How does a binder grip a surface made largely of β-strands, where aromatic rings lie among acids and bases? The rings offer something to nestle against, but covering a charged group costs it its water, and the binder has to repay that with a well-placed partner. That was the problem posed by this site on GrlR, a negative regulator of type III secretion from an unclassified Pseudomonas.

The target sequence: MSTEKQTVSKIEQSHRGSGSSTITVVTDGHSEGFHANYFSGDRFYIHMEVNSVELRIQYGKRLSDGLNELPAGSFGLEYKSPAGADFDNVTGGTISVTVTGGTFKGELKNVTVTGSGGTATFYGKYDMTV

The starting binder, a nanobody: EVQLVESGGGQVETGGSLRLSCQASGSTFSAYDLAWFRQRPGKEREFVATIWSSGSGKTYGSSVKGRFTISRDNAKSTVYLQMNSLKPEDTAVYYCYAVNRRRSSWGQGTQVTVSS

Predicted structure:
């Protein structure tokens, strides 16, 4: 194993954050707001949820300080809709995330994701501080 | 909480195949999203593939789609990466990554070397 980078094999402890989201999700021609009230994450992922609705993103790299641009094919996203459908195969769009200290400000730019419920399109912003 | 150990790395010629395994212990495996990342020489760690805890969805990095396959066996607490049609550019340390609602964990990595 390459030891000098990622010398940490330890489990990262608490990832709980606080924040807000104003993300629009379009499915079957219907538009809904996703306003999460639970946040957890670090430089590799963010988990957002409200009630039974979940939006989880794996960034596909360790986010650097400052602006990170993540095109489709470089990150993963899973969305569990209010109707219980899963969307988990990213097919298009971009996520940008600006990291400042413990604050992560993200934007989903026409992210398209397919799954059992068809196609969902995401745009909007989230903000999380850990 | 969850501990991850990769295996199956080694040296292989261009065009060859390898299967990586990542054995998990210490927590409920089925609750985790599982992923493979790799770090090529001189590069940052990059996404290879993810299989979500729901079990149905898989996502691949564009450079490996069509050549690599991720799978999981919850009964054996193991995630796999089947790597076919290997190229010198696939030479990297491959890391297993697990994440759930509260936690994330990394394995120690396994070296894959693809010779010309």
């Amino acid at each position: 194993m390459s030891t000098e980078k990622q010398t940490v094999s330890k489990i990262e402890q608490s990832h709980r954050g606080s924040g807000s989201s104003t993300i629009t999700v379009v499915t079957d021609g219907h538009s809904e707001g996703f306003h999460a009230n639970y946040f957890s994450g670090d430089r590799f992922y963010i988990h957002m949820e409200v009630n039974s609705v979940e939006l989880r993103i794996q960034y596909g790299k360790r986010l650097s300080d400052g602006l990170n641009e993540l095109p489709a094919g470089s990150f993963g996203l899973e969305y569990k809709s209010p109707a219980g459908a899963d969307f988990d195969n990213v097919t298009g769009g971009t996520i940008s995330v600006t990291v400042t200290g413990g604050t992560f400000k993200g934007e989903l730019k026409n992210v398209t994701v397919t799954g059992s419920g068809g196609t969902a399109t995401f745009y909007g912003k989230y903000d999380m501080t850990v | 909480e969850v501990q991850l150990v990769e295996s199956g790395g080694g040296q292989v010629e261009t065009g060859g195949s390898l299967r990586l395994s990542c054995q998990a212990s210490g927590s409920t495996f089925s609750a985790y999203d599982l992923a493979w990342f790799r770090q090529r020489p001189g590069k940052e760690r990059e996404f290879v593939a993810t299989i979500w805890s729901s079990g149905s969805g898989k996502t691949y990095g564009s450079s490996v789609k069509g050549r690599f396959t991720i799978s999981r066996d919850n009964a054996k607490s193991t995630v796999y990466l089947q790597m076919n049609s290997l190229k010198p550019e696939d030479t990297a340390v491959y890391y297993c990554y697990a994440v759930n609602r509260r936690r994330s964990s990394w394995g120690q990595g396994t070296q894959v070397t693809v010779s010309s």

Every structure here was computed, and every verdict on binding came from a prediction about the interface, not from an experiment. A script chose the edits, and each step was compared with the template, the best design up to that point. Residues are numbered sequentially along each chain, not by an antibody scheme.

## Step 1: Y97V/R102L

Both edits fell in the binder's CDR3 loop. Tyr97 rested against the target's Phe44, while Arg102 only grazed the target's Gln13, His15, Tyr38 and Tyr45. The pair was predicted to be severely damaging, and no reliable binding arrangement emerged. Losing the contact between aromatic rings may have been the cause, though the two edits could not be separated.

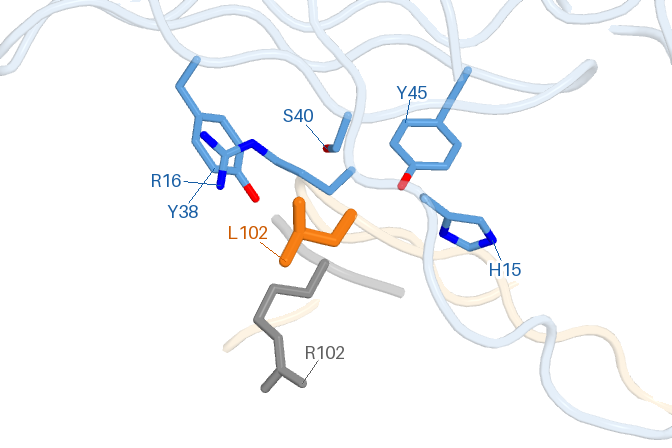
R102L, overlaid on the template's pose near the target's His15, Tyr38 and Tyr45, with the old side chain gray, the new one orange and target residues blue. Dashes in these pictures mark polar contacts in a single prediction; only those that persist from model to model count as bonds in the text.

## Step 2: G57H/R101N

In CDR2, the backbone of Gly57 hydrogen-bonded to the target's Asp88. In CDR3, Arg101 lay along the target's Tyr38 and His47, formed a salt bridge with Glu49 and bonded to Ser40 through a backbone hydrogen bond. The prediction was severely damaging, with no dependable pose. Asparagine lacks arginine's reach and charge, and histidine is far less flexible than glycine, so either edit could have been responsible.

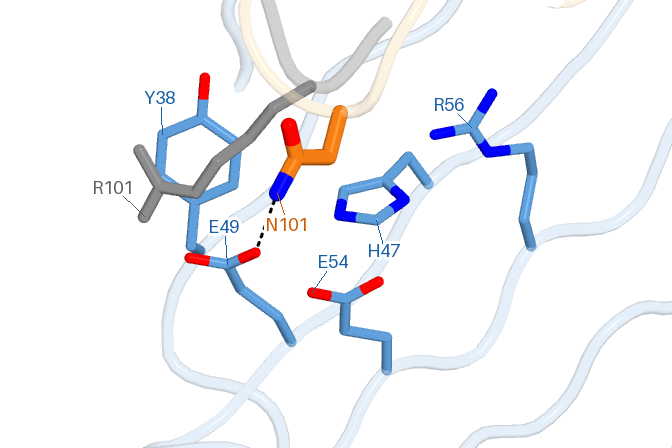
R101N beside the target's Tyr38, His47 and Glu49.

## Step 3: T50S/R102N

Thr50 in CDR2 touched and hydrogen-bonded to the target's Gln58, and Arg102 made only its glancing contacts. These edits were predicted to be tolerated, leaving the design about level with the template, which stayed.

Ser50 kept the hydrogen bond, and Asn102 bonded to the target's Tyr38 and, backbone to backbone, to His15. The pose shifted: the binder's Trp52 and Arg103 reached the target's Ile57 and Glu12, respectively, while its Phe47 lost a backbone bond to the target's Gly60. Gains and losses apparently cancelled.

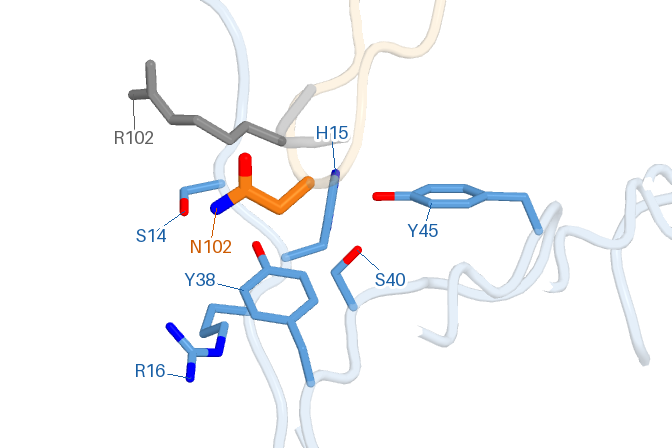
R102N among the target's His15, Tyr38, Ser40 and Tyr45.

## Step 4: S53Y

Ser53 in CDR2 just brushed the target's Arg56. Tyrosine here was predicted to be highly damaging, and the binder found no convincing placement. So light a contact hardly explained the loss, but a broad, rigid ring may not have fitted beside the neighboring residues.

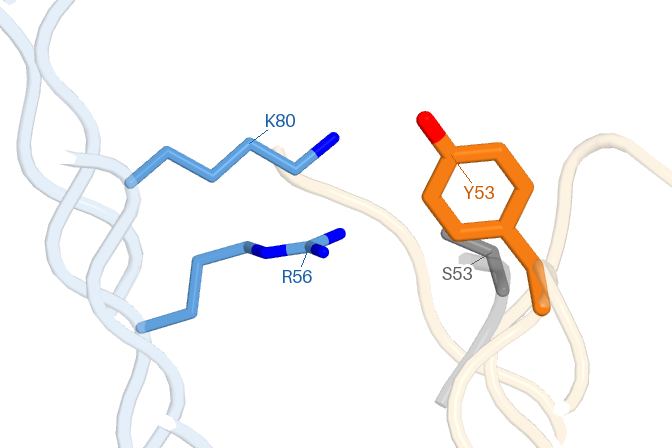
S53Y, overlaid on the template's pose near the target's Arg56 and Lys80.

## Step 5: Y97E

This time the binder's Tyr97, the partner of the target's Phe44, changed alone. Glutamate was predicted to be severely damaging and left no trustworthy pose. It probably offered Phe44 too little nonpolar surface while bringing a negative charge near the target's Asp42. Like valine in step 1, it had taken away the ring.

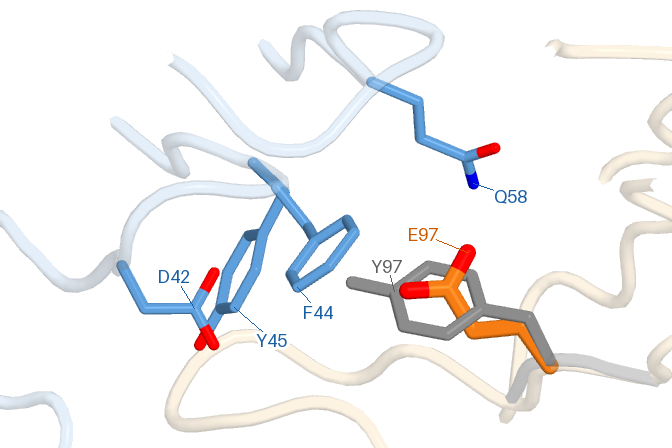
Y97E, overlaid on the template's pose near the target's Asp42, Phe44 and Tyr45.

## Step 6: S53R/R102D

Two lightly engaged binder residues changed: Ser53, near the target's Arg56, and Arg102, near its His15 and Tyr38. The combination was predicted to be advantageous and became the template.

Arg53 lay against the target's Arg56 despite their like charges, which arginines can manage by stacking their flat ends. Asp102 made the same bonds to His15 and Tyr38 that asparagine had made, suggesting that a short polar side chain suited the spot. Neither edit could be credited alone.

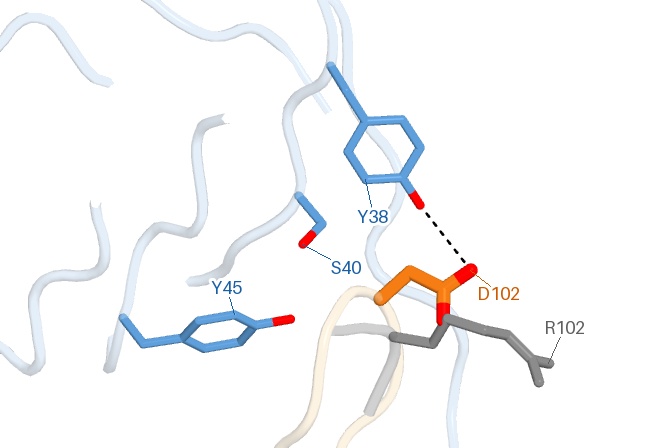
R102D beside the target's Tyr38, Ser40 and Tyr45.

## Step 7: R101S

The binder's Arg101 still stretched over the target's Tyr38 and His47 to pair with Glu49. Shortening it to serine was predicted to be severely damaging. The backbone bond to Ser40 and a contact with His47 survived, but the salt bridge and the packing against Tyr38 and Glu49 disappeared. Much of this position's value therefore seemed to lie in the long, charged side chain.

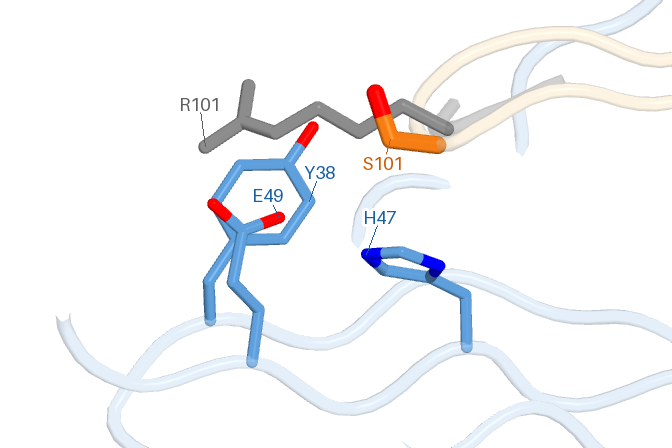
R101S facing the target's Tyr38, His47 and Glu49.

## Step 8: D33Y

Asp33 in CDR1 formed a salt bridge with the target's Arg56 but also sat close to the like-charged Glu78. On balance, tyrosine was predicted to be damaging. It leaned on the target's Gln58, and the binder's Gln3 picked up a contact with the target's Val8. The salt bridge had presumably been worth more than these contacts and any relief from repulsion.

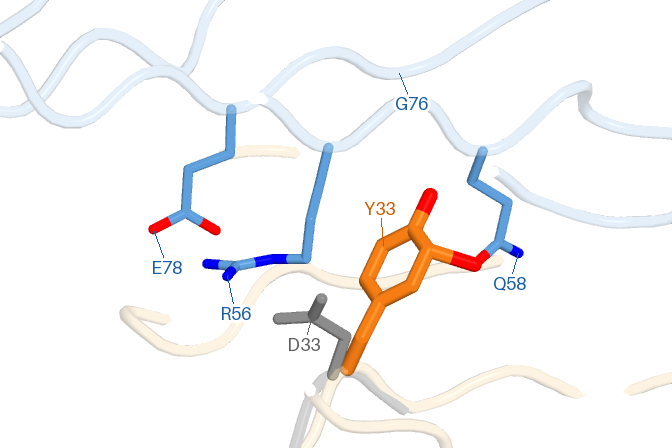
D33Y among the target's Arg56, Gln58 and Glu78.

## Step 9: G57L/S104E

In this template, the binder's Gly57 only skimmed the target's Asp88. Ser104 in CDR3 hydrogen-bonded to the target's His15 and shared a backbone bond with Gln13. Together the edits were predicted to be very damaging, and no credible complex formed. Each replaced a small residue with a larger one near a target acid, Asp88 or Asp42, so the blame remained open.

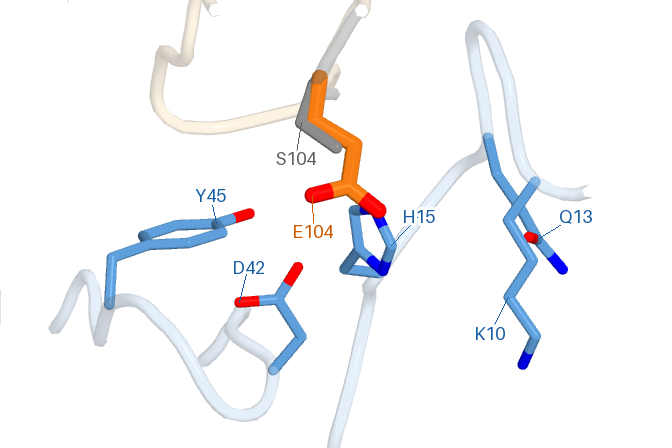
S104E, overlaid on the template's pose near the target's Gln13, His15 and Asp42.

## Step 10: S54Y/G57K

The binder's Ser54 now hydrogen-bonded to the target's Asp88, with Gly57 loosely alongside. This pair was predicted to be damaging. Lys57 did reach Asp88, but Tyr54 found no lasting partner, and the binder's unedited Ser56 also lost its bond to that acid. Small hydroxyl groups seemed to serve Asp88 better than a nearby positive charge.

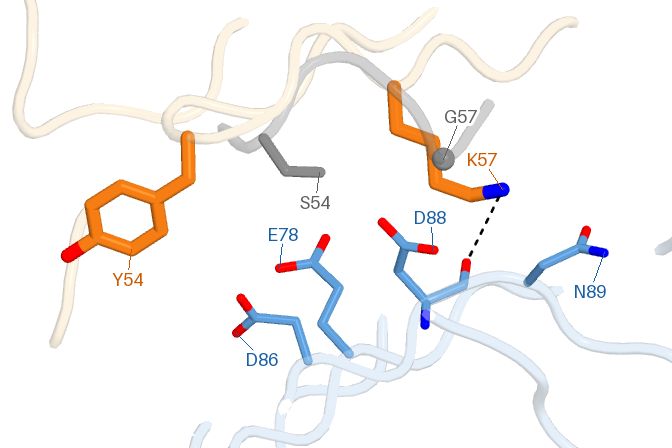
S54Y/G57K near the target's Glu78, Asp86, Asp88 and Asn89.

## Step 11: S56T/G57R

The same stretch of CDR2 changed again, this time at Ser56, which hydrogen-bonded to the target's Asp88, and at the adjacent Gly57. The result was predicted to be damaging. Arg57 formed a salt bridge with Asp88, and the binder's Arg103 gained a contact with the target's Ser14, but Thr56 made no steady contact. The new ion pair evidently did not make up for losing the serine's bond, the glycine's flexibility, or both.

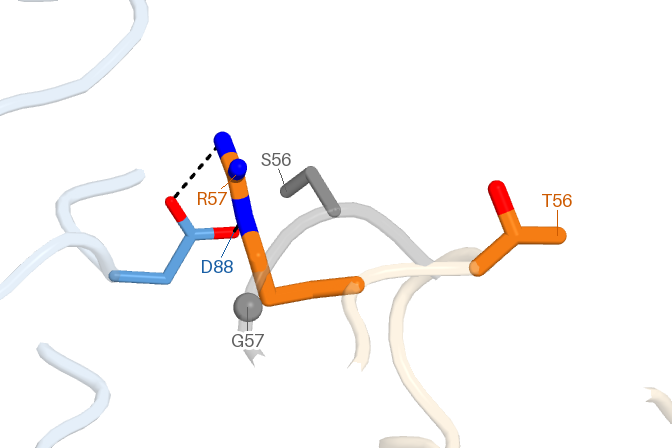
S56T/G57R next to the target's Asp88.

## Step 12: R53L

The binder's Arg53 lay against the target's Arg56, one positive charge close to another. Leucine in its place was predicted to be damaging. It made only faint contact with the target's Glu78, and the binder's Ser56 lost its bond to Asp88. This single edit suggested that Arg53 was useful despite its charge, perhaps because its long, flexible side chain reached Arg56 and helped to position CDR2.

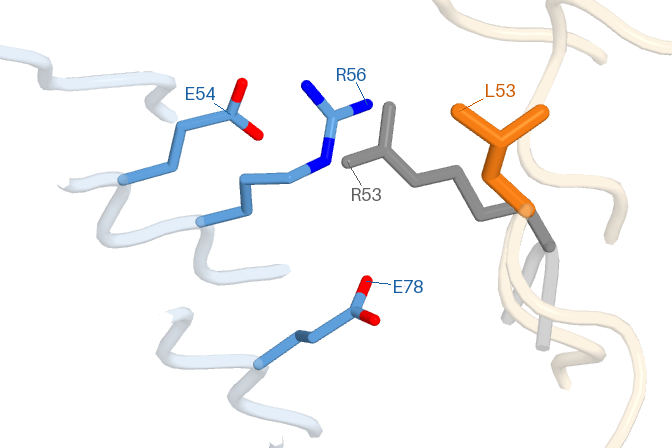
R53L near the target's Glu54, Arg56 and Glu78.

## Step 13: G57Y/D102Y

Tyrosine replaced both the binder's Gly57, at the edge of the target's Asp88, and its Asp102, bonded to the target's His15 and Tyr38. The two rings were predicted to be damaging. Tyr57 met the target's Asn89 and the binder's Tyr97 regained contact with Phe44, but Tyr102 merely brushed its former partners. The lost hydrogen bonds were a plausible cause, as was the loss of glycine.

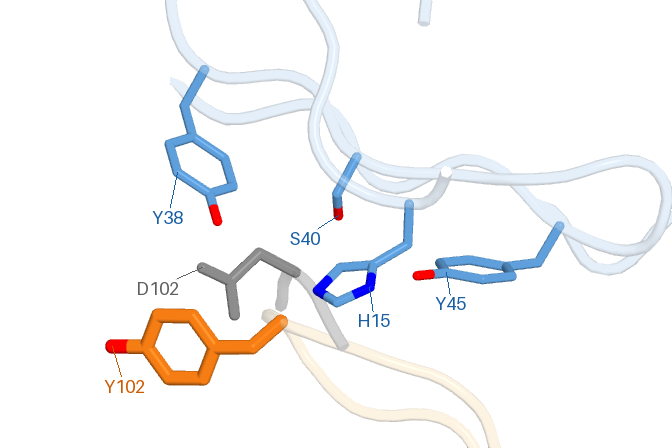
D102Y among the target's His15, Tyr38, Ser40 and Tyr45.

## Step 14: R103G

Arg103 in CDR3 made only fleeting contact with the target's Gln13, Ser14 and Tyr45. Removing its side chain was predicted to be advantageous, and this design became the template, carrying S53R/R102D with it.

Gly103 itself hardly touched Ser14, and the gains appeared elsewhere. The binder's Tyr97 settled against the target's Phe44 and Tyr45, and its Ser104 bonded to Asp42, although Thr50 lost its bond to the target's Gln58. Glycine may have let CDR3 bend into a closer fit.

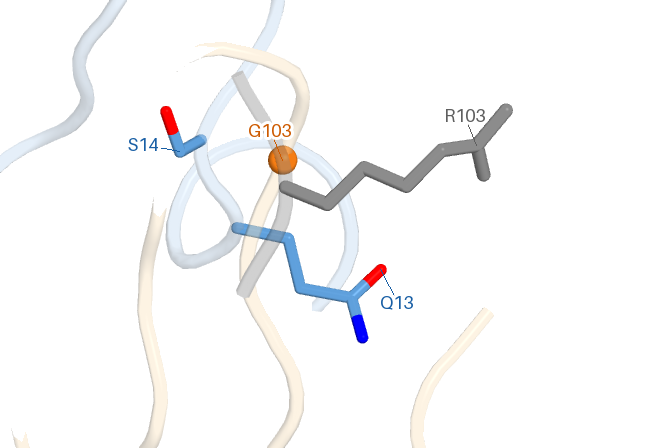
R103G beside the target's Gln13 and Ser14.

## Step 15: S104E

The binder's Ser104 now sat against the target's Ser14, hydrogen-bonding to its backbone and to Asp42. Glutamate was predicted to be severely damaging, with no reliable pose. It likely replaced a hydrogen-bond donor with a larger group that Asp42 repelled. This edit alone could have accounted for step 9, although the template had changed since then.

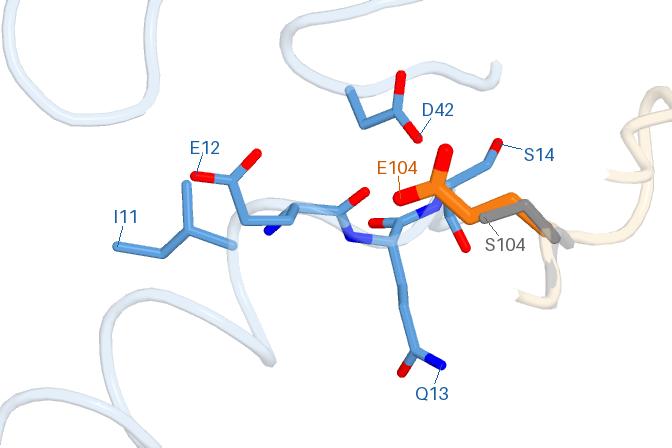
S104E, overlaid on the template's pose near the target's Glu12, Ser14 and Asp42.

## Step 16: T59V/R101Q

Thr59 in CDR2 rested on the target's Gly76, and Arg101 held the target's Tyr38, Ser40, His47 and Glu49. The edits were predicted to be highly damaging, and the binder had no dependable placement. Valine nearly matches threonine in shape, whereas glutamine cannot form a salt bridge, so R101Q was the likelier, though unproven, cause.

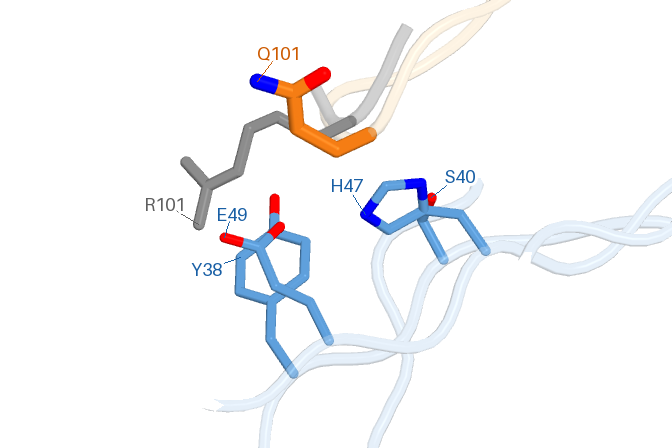
R101Q facing the target's Tyr38, Ser40, His47 and Glu49.

## Step 17: G103L

The binder's Gly103 lay lightly against the target's Ser14. Restoring a side chain as leucine was predicted to be damaging. Leu103 made the same faint contact, and the binder's Arg101 even added packing against the target's Glu49, so the contacts did not explain the decline. Since glycine had outperformed both arginine and leucine, backbone freedom seemed a reasonable explanation.

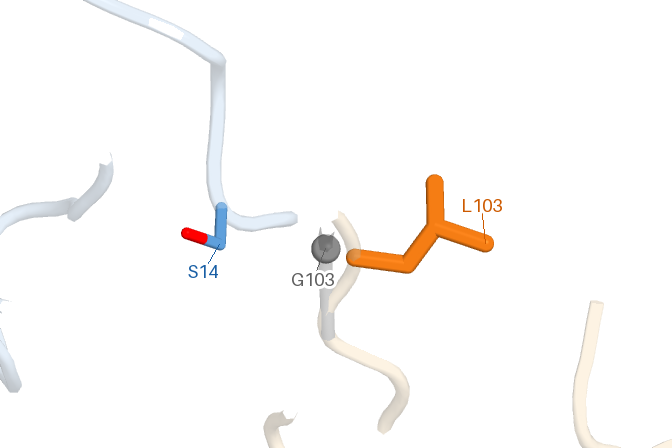
G103L beside the target's Ser14.

## Step 18: R101M

Methionine, long but uncharged, replaced the binder's Arg101, which spanned the target's Tyr38 and His47 and paired with Glu49. It was predicted to be severely damaging and yielded no convincing complex. Length alone was apparently not enough: every replacement tried here had given up the positive charge, and every one had fared badly.

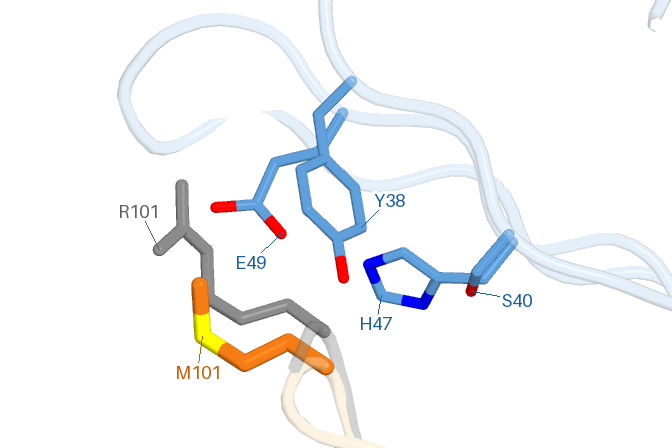
R101M facing the target's Tyr38, Ser40, His47 and Glu49.

## What the target wanted

The best design was the template from step 14, carrying S53R/R102D/R103G. It was predicted to bind far better than the start, though confidence in its modelled interface was only moderate.

Its sequence: EVQLVESGGGQVETGGSLRLSCQASGSTFSAYDLAWFRQRPGKEREFVATIWRSGSGKTYGSSVKGRFTISRDNAKSTVYLQMNSLKPEDTAVYYCYAVNRDGSSWGQGTQVTVSS

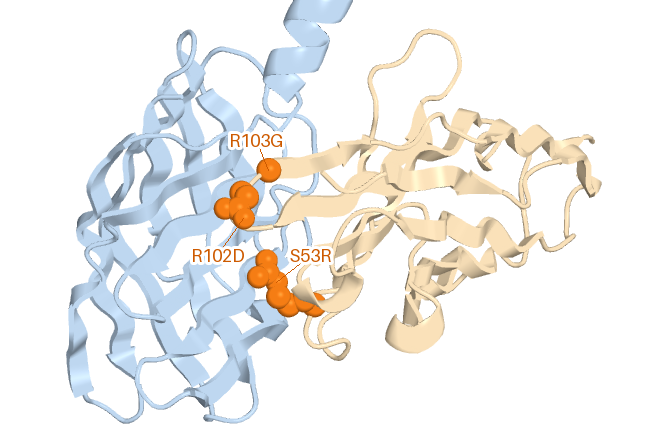
The whole final complex, with the target pale blue, the binder pale orange and side chains that differ from the start as orange spheres.

In the binder's CDR3, the predictions favored arginine at 101, spanning the target's Tyr38 and His47 to reach Glu49, and tyrosine at 97, against Phe44 and Tyr45. They favored serine at 104 as a small donor for Asp42, and glycine at 103. A short polar residue seemed to suit 102, bonding to Tyr38, although that position was never edited alone.

In the other loops, they favored the binder's Asp33 and Arg53 around the target's Arg56, and the small Ser54, Ser56 and Gly57 near Asp88, though the evidence for that trio came from paired edits. The binder's Trp52 covered the target's Arg56 to Gln58 and Gly76 to Glu78, and its Phe37 and Trp106 flanked the target's Phe44, but none of these was tested.

The predictions argued against removing the charge at binder position 101, putting glutamate at 97 or 104, and placing tyrosine at 33 or 53. No design with a larger residue at 57 improved, even with a new salt bridge. Overall, they favored keeping the established charge pairs and aromatic contacts, with small residues that let the loops lie close to the target.